Mutating a minibinder against the 6-phospho-beta-glucosidase AscB

The target is a stretch of the bacterial enzyme 6-phospho-beta-glucosidase AscB. Its site spans strands, loops and a helical face.

Target sequence: MASFPQGFLWGGALAANQSEGAYLEGGKGLTTVDTLPHGAHRLPVKLGLEKRFTLREDEFYPSHQAIDFYHRYKEDIALMAEMGFSVFRTSIAWSRLFPRGDEQQPNPQGIAFYRSLFEECKKHGIEPLVTLCHFDVPMHLVMEYGSWRNRKMVDFFSHYARTALKLLTAW

Starting binder, 72 residues: RILITVDVGRDDNGEKYPNITVYFDDDDDDDDDEEELEIMKDILKKLIEMQNEDNGNFTVSKKSEEEVDEFL

Here is the predicted structure of the unmutated complex.
């Protein structure tokens, strides 16, 4: 029978697109999740039955504000530590590090945010379990290259992953 | 659908390192195709190359579909 180790506690699971909000702050680019509306069109767009490449003024997009983790992360991580979390599952938003996804140099503001986020986790003894791509692809890569059906995505994602891993290994 | 995660592993000395896990969900409907799968395999290959270049500062593993459901 599997058992939980003493002193190990699974925390909540978040993803950047479900928690951060601030969907264009800090130089972040638009992603495929940022165009996912609230309401009747949400499921069709999520399932790929309806294409959504741009924002519509008559729609509400829950991921744009979410729980504002982008600004509140220090408070939220401190609360996780108070609740006894030792592990925190989240993701990096690819488009914070590479707003278009095909850049050579990462966005310094995105680097700074995730470095600070992971340092805050370390400060509280919380180990991040980080997803590199939680279905949120930079919209520019979708529009310009056709997303995961284009072999150039190998190089774009690999460059992003190398950048993200340097952030994670510095903690 | 593809999910790529990094978690924390420990070596024999207890030193922390990132552990990259790649999840495939290729039993979706017919919008999965051969090109997309081959691209994902090449991404996995690139991640393994990064592991070797970084002198083992992280590892790469593939999780079963059952383990992917656990993370979602």
């Amino acid at each position: 029978m599997a058992s939980f180790p003493q002193g190990f506690l699974w925390g909540g699971a978040l993803a950047a697109n479900q928690s951060e909000g601030a969907y264009l702050e800090g130089g972040k680019g638009l992603t495929t999740v940022d165009t996912l509306p609230h309401g009747a069109h949400r499921l069709p767009v999520k399932l790929g039955l309806e294409k959504r490449f741009t924002l519509r003024e008559d729609e509400f997009y829950p991921s744009h504000q979410a729980i504002d983790f982008y600004h509140r992360y220090k408070e939220d991580i401190a609360l996780m530590a108070e609740m006894g979390f030792s592990v925190f599952r989240t993701s990096i938003a690819w488009s914070r590090l590479f707003p278009r996804g095909d850049e050579q140099q990462p966005n310094p503001q995105g680097i700074a945010f995730y470095r600070s986020l992971f340092e805050e986790c370390k400060k509280h003894g919380i180990e991040p379990l980080v997803t590199l791509c939680h279905f949120d692809v930079p919209m520019h890569l979708v529009m310009e290259y056709g997303s995961w059906r284009n072999r150039k995505m190998v190089d774009f994602f690999s460059h992003y992953a190398r950048t993200a891993l340097k952030l994670l290994t510095a903690w | 659908r593809i999910l790529i995660t990094v978690d924390v592993g420990r070596d024999d000395n207890g030193e922390k390192y990132p552990n990259i896990t790649v999840y495939f969900d290729d039993d979706d409907d017919d919008d999965d195709d051969e090109e997309e799968l081959e691209i994902m395999k090449d991404i996995l290959k690139k991640l393994i190359e990064m592991q070797n270049e970084d002198n083992g500062n992280f590892t790469v593993s593939k999780k079963s579909e059952e383990e992917v459901d656990e993370f979602l």

Every structure and change in binding described here is computed, not measured. Each round mutates the template, the best binder so far, and is compared with it. Mutated residues are always the binder's.

Round 1. The starting binder has no reliably modelled position on the target, so its contacts are unknown. What does Val6 to Thr, in its first strand, do?

Prediction: Computed binding stays level. Adding a hydroxyl to a similarly shaped side chain leaves the placement uncertain.

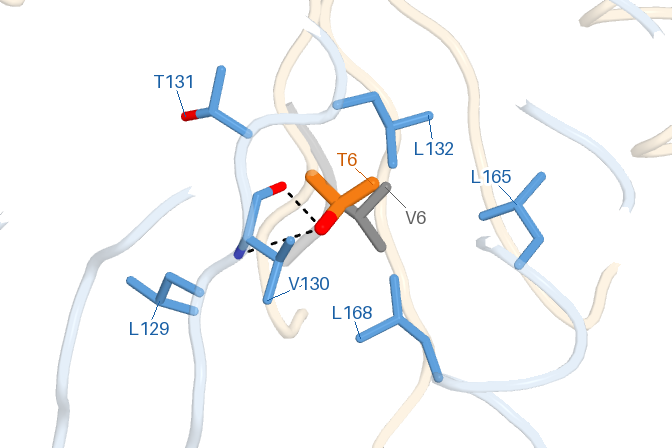
Val6 to Thr near target Val130, Leu132 and Leu168, with the old side chain gray, the new orange and target residues blue. Dashes in these pictures mark polar contacts in a single prediction; a bond that most other predictions lack is treated as absent in the text.

Round 2. What about Thr5 to Lys, in the same strand?

Prediction: The effect is neutral. The binder remains unplaced despite the added positive charge.

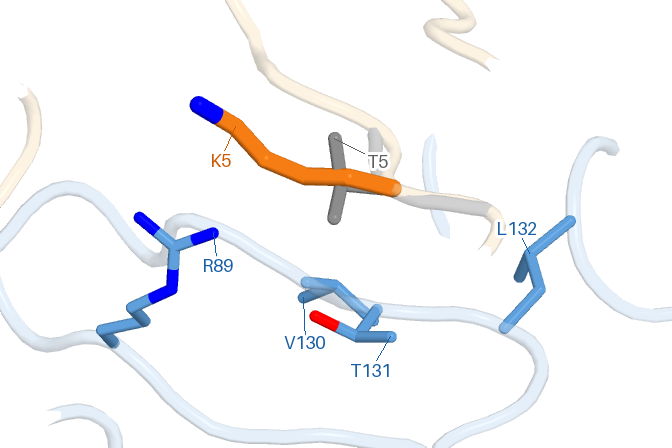
Thr5 to Lys near target Arg89 and Thr131.

Round 3. How does Glu35 to Gln, removing a charge from the binder's helix, fare?

Prediction: Little changes, and no dependable binding mode emerges.

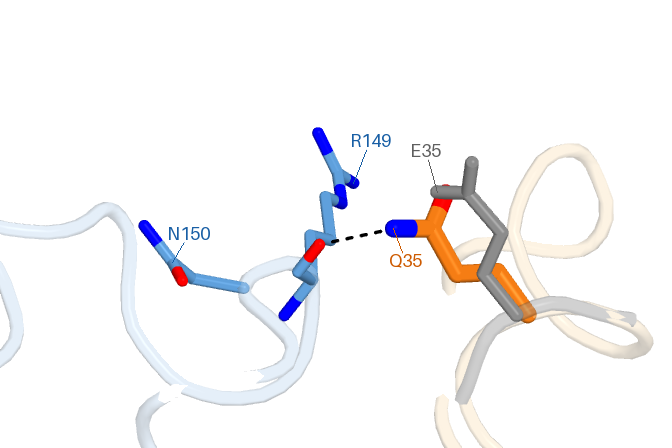
Glu35 to Gln near target Arg149 and Asn150.

Round 4. What follows from Glu36 to Tyr with Ile39 to Glu, both in the helix?

Prediction: Computed binding goes down. With neither design reliably placed, contacts cannot explain why.

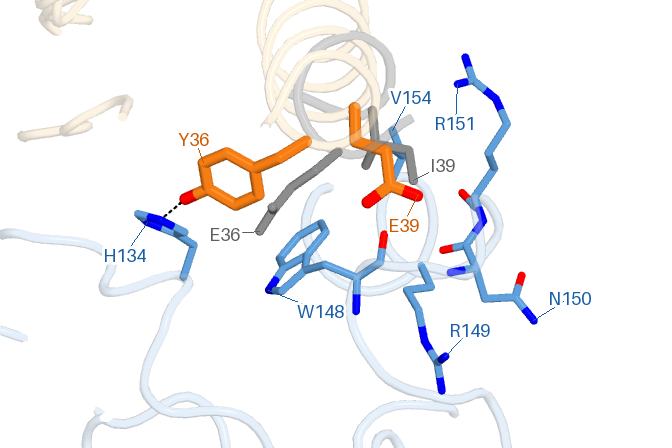
Glu36 to Tyr and Ile39 to Glu near target Trp148, Arg149 and Arg151.

Round 5. What does Leu72 to Phe do at the binder's tail?

Prediction: The aromatic ring makes no real difference, and placement is still unresolved.

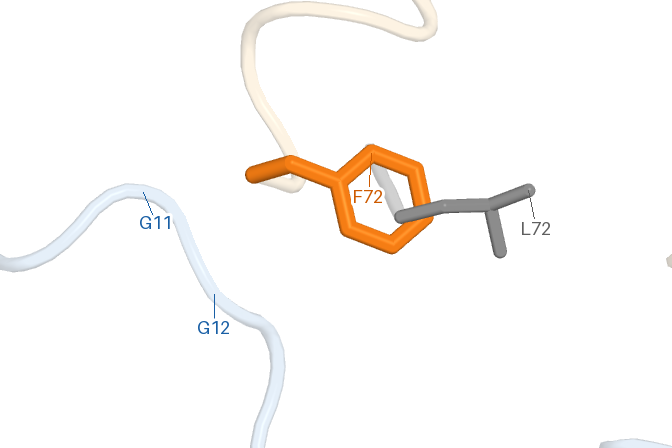
Leu72 to Phe near target Gly11 and Gly12, with the old binder laid onto the new pose.

Round 6. What happens when Ile39 to Val shortens a helix side chain by one carbon?

Prediction: The predicted effect is positive, and this becomes the template. The binder now has a credible position, with Val39 against target Trp148 and Arg151. The smaller side chain probably lets the helix settle closer.

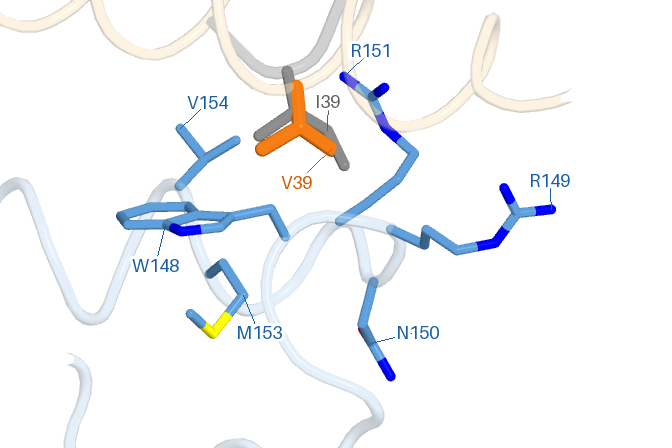
Ile39 to Val near target Trp148, Arg151 and Val154.

Round 7. Val39 rests on target Trp148 and Arg151. What does Val39 to Leu do?

Prediction: Computed binding goes down, and the placement becomes uncertain again. Leucine, like isoleucine, may be too bulky here. Val39 stays.

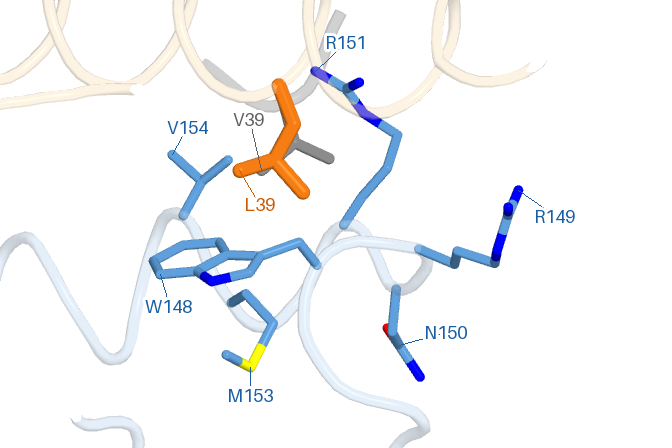
Val39 to Leu near target Trp148, Arg151 and Val154.

Round 8. In the helix, Glu36 touches target Trp148, and Met50 touches Ser158 and Arg162. The tail's Phe71 meets target Arg89, with a backbone hydrogen bond. How do Glu36 to Asp, Met50 to Tyr and Phe71 to Ile fare together?

Prediction: The predicted effect is negative. The binder loses its defined position, and no single mutation can be blamed.

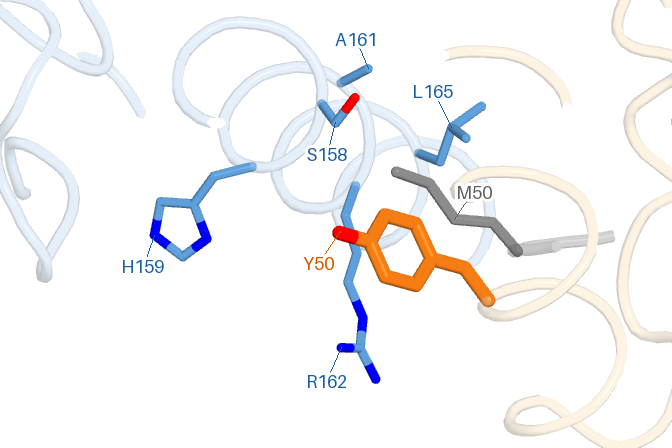
Met50 to Tyr near target Ser158, Arg162 and Leu165.

Round 9. Val39 still meets target Trp148 and Arg151, and Phe71 meets Arg89. What of Val39 to Leu with Phe71 to Gln?

Prediction: Down goes computed binding, with no reliable placement. Leu39 alone does the same, so this says little about Gln71.

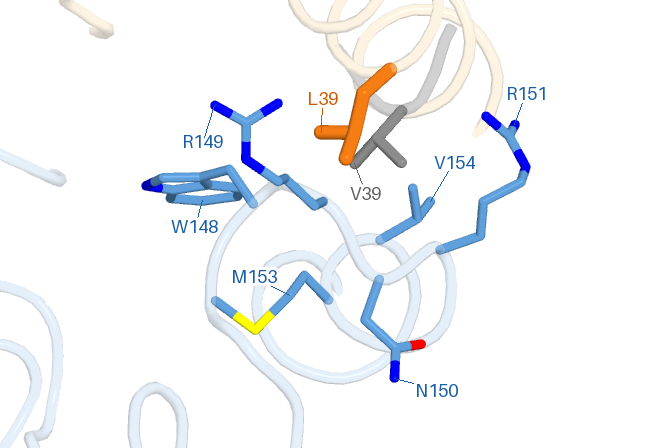
Val39 to Leu near target Trp148 and Arg151.

Round 10. The binder's loop residues Ile2 and Asp33 respectively touch target Trp148 and form a salt bridge with Arg149. Its strand residue Thr5 hydrogen-bonds to Arg89 and Thr131. What do Ile2 to Lys, Thr5 to Met and Asp33 to Glu do?

Prediction: Computed binding holds steady, so the template stands. Lys2 still touches Trp148 and Met5 lies against Thr131, but the hydrogen bonds and salt bridge disappear, suggesting they are dispensable.

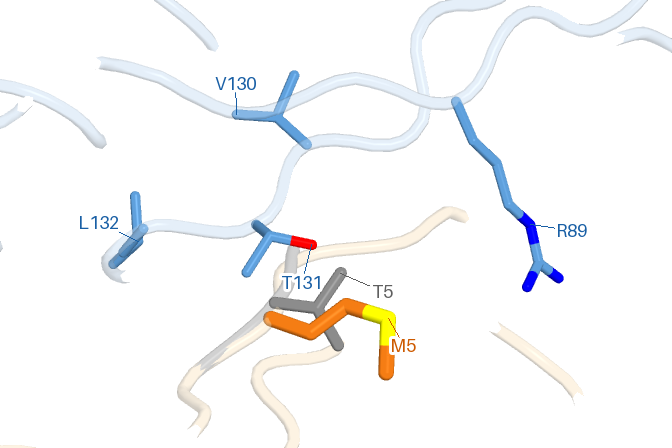
Thr5 to Met near target Arg89 and Thr131.

Round 11. Met40, in the helix, leans on target Trp148. What does Met40 to Tyr do?

Prediction: Computed binding goes up, and Tyr40 joins the template. It meets the same tryptophan, while binder Leu3 loses touch with target Thr131. A flat, rigid ring plausibly suits the indole better than flexible methionine does.

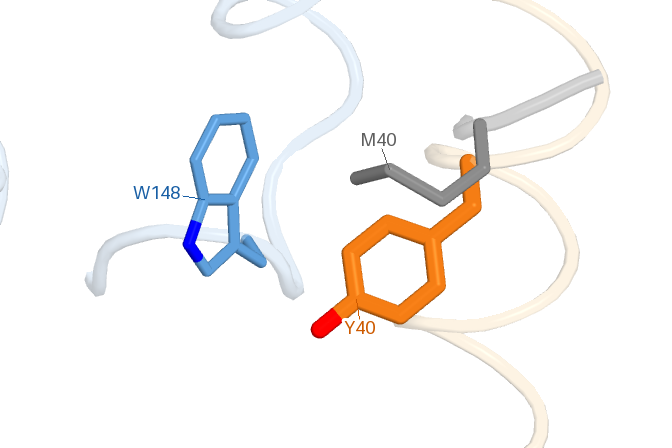
Met40 to Tyr beside target Trp148.

Round 12. Arg1, at the binder's tip, lies against target Phe135. What follows from Arg1 to Ala?

Prediction: There is no appreciable change, and Arg1 stays. Alanine only grazes Phe135, and binder Leu3 loses target His134, so these contacts seem to contribute little.

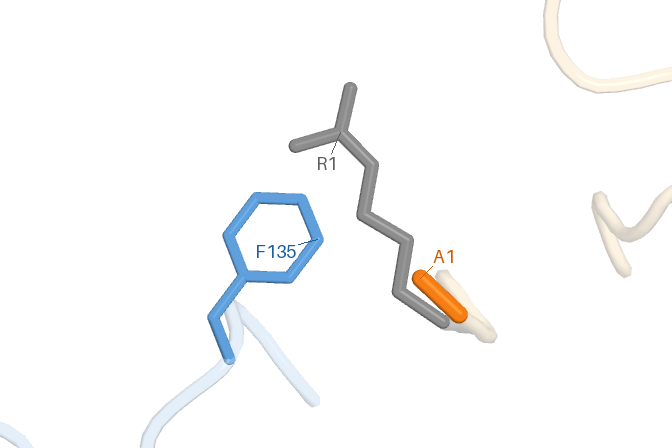
Arg1 to Ala beside target Phe135.

Round 13. Tyr40 rests on target Trp148, and the tail's Glu70 forms a salt bridge with Arg89. How do Tyr40 to Phe and Glu70 to Thr fare?

Prediction: The pair has a negative predicted effect. Phe40 keeps Trp148, but Thr70 has no lasting partner. Elsewhere, binder Lys16 and Met50 gain contacts while Ile2, Leu3 and Val8 lose some. The missing hydroxyl, the missing salt bridge or both could be responsible.

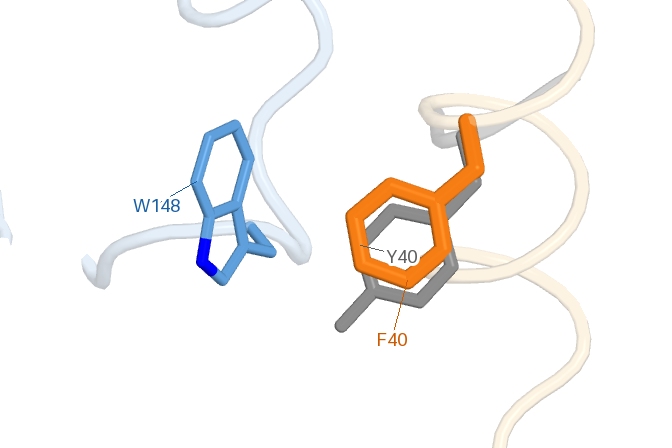
Tyr40 to Phe beside target Trp148.

Round 14. Arg10, in the first strand, has no stable partner, while Pro18, in the second, touches target Thr169. What do Arg10 to Tyr and Pro18 to Phe do?

Prediction: Computed binding goes up, and both are carried forward. Tyr10 hydrogen-bonds to target Glu127, and Phe18 covers Leu168 as well as Thr169. Binder Val39 also gains target Val154, and Met50 gains Ser158. The new hydrogen bond, broader nonpolar contact and removal of a strand-disrupting proline could each help.

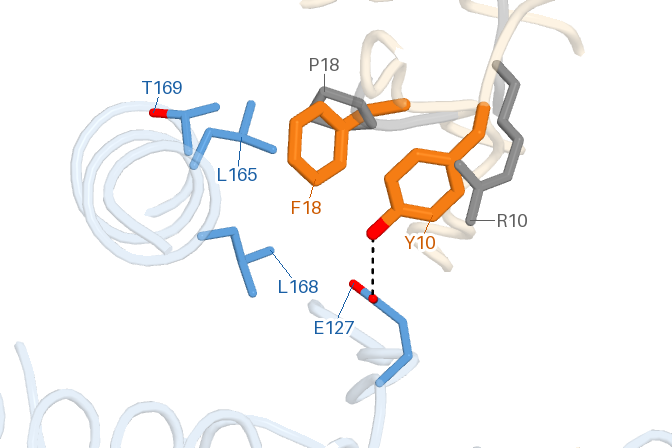
Arg10 to Tyr and Pro18 to Phe near target Glu127, Leu168 and Thr169.

Round 15. Ile4, in the first strand, pairs backbone to backbone with target Leu132 and Cys133, and nestles against them and Phe157. Glu34 in the helix and Asn55 in a loop lack steady partners. What of Ile4 to Val, Glu34 to Pro and Asn55 to Met?

Prediction: The predicted effect is positive, and all three enter the template. Val4 preserves the old contacts, and Pro34 makes no steady ones. Met55 reaches target Arg162 and Lys166, with a backbone hydrogen bond to Thr169. Methionine lying along those long side chains may explain the gain, though no mutation is tested alone.

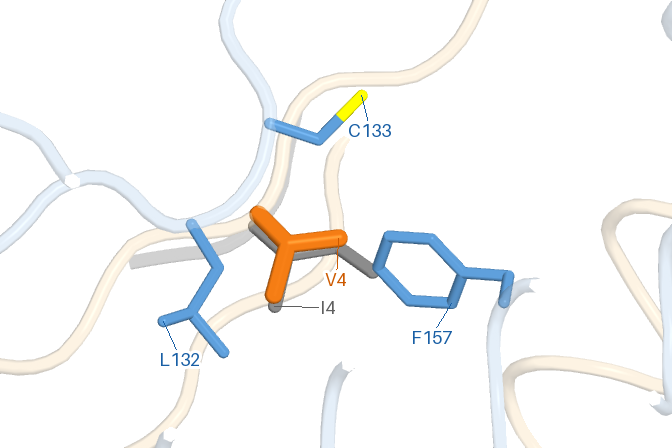
Ile4 to Val near target Leu132, Cys133 and Phe157.

Round 16. Asp7, in the first strand, and Glu35, in the helix, form salt bridges with target Arg89 and Arg149 respectively. Nearby Glu38 makes a backbone hydrogen bond to Arg151. What do Asp7 to Glu, Glu35 to Met and Glu38 to Lys do?

Prediction: Computed binding goes down. Met35 still touches Arg149, but Glu7 and Lys38 merely brush the target, and both salt bridges and the hydrogen bond vanish. Binder Lys16 also loses its salt bridge with target Glu127, and Val8 loses Leu129. Poorer charge matching around the arginines is a likely cause.

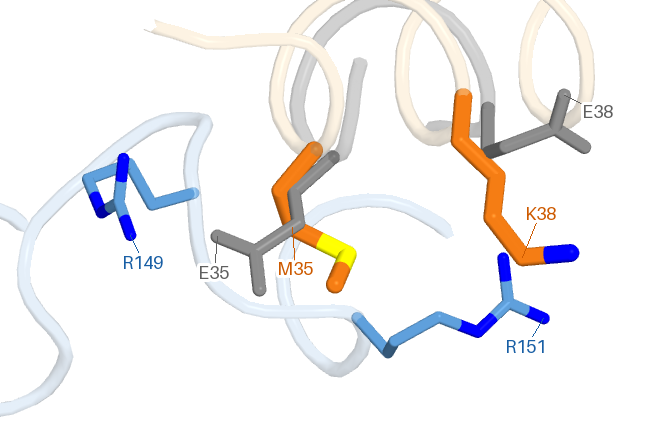
Glu35 to Met and Glu38 to Lys near target Arg149 and Arg151.

Round 17. Leu3, in the first strand, sits on target His134 and Phe135, while the tail's Phe71 skims His134. How do Leu3 to Asn and Phe71 to Ala fare?

Prediction: The net effect is neutral, and neither is kept. Asn3 makes only faint contacts, and binder Val4 loses its packing against target Cys133. A backbone hydrogen bond from Ala71 to target Gln18 and a salt bridge from binder Lys46 to target Asp155 may compensate.

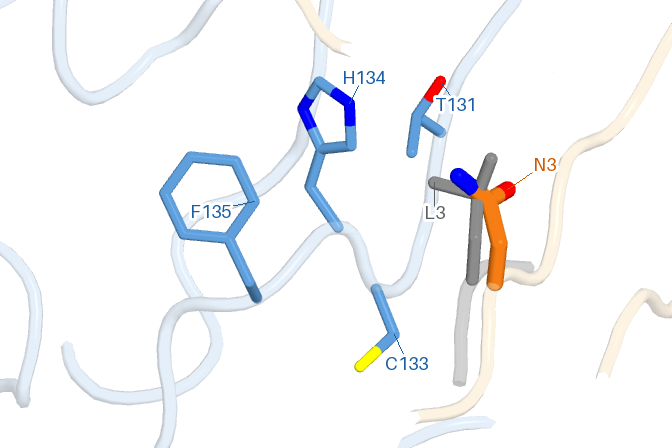
Leu3 to Asn near target His134 and Phe135.

The best design is the template from round 15, carrying Val4, Tyr10, Phe18, Pro34, Val39, Tyr40 and Met55. Its predicted binding is far better than the start's, and its interface is confidently modelled.

Best binder: RILVTVDVGYDDNGEKYFNITVYFDDDDDDDDDPEELEVYKDILKKLIEMQNEDMGNFTVSKKSEEEVDEFL

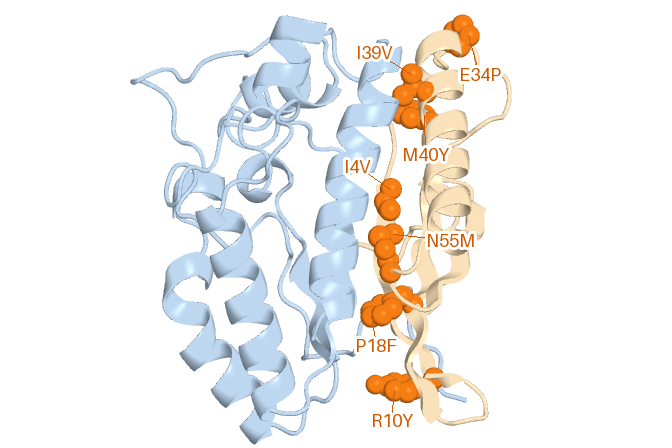
The final complex, with the target pale blue, the binder pale orange and side chains differing from the start as orange spheres.

The predictions favor a binder that pairs a strand with the target's and lays a helix alongside. Binder Val4 and Val6 make backbone hydrogen bonds with target Val130, Leu132 and Cys133, and set nonpolar side chains against Leu132, Phe157 and Leu168. On the helix, small Val39 and aromatic Tyr40 meet target Trp148, supported by Ile43.

Toward the edges, the favored design has binder Phe18 over target Leu168, Tyr10 bonding to Glu127, and methionines 50 and 55 against Arg162, though these are never tested singly. Acidic binder residues at 7, 35, 42 and 53 match target arginines 89, 149, 151 and 162.

The predictions disfavor leucine or isoleucine at binder position 39, and combined changes that break several salt bridges or replace acids facing the arginines. Binder positions 1 to 3, 5 and 33 appear more forgiving.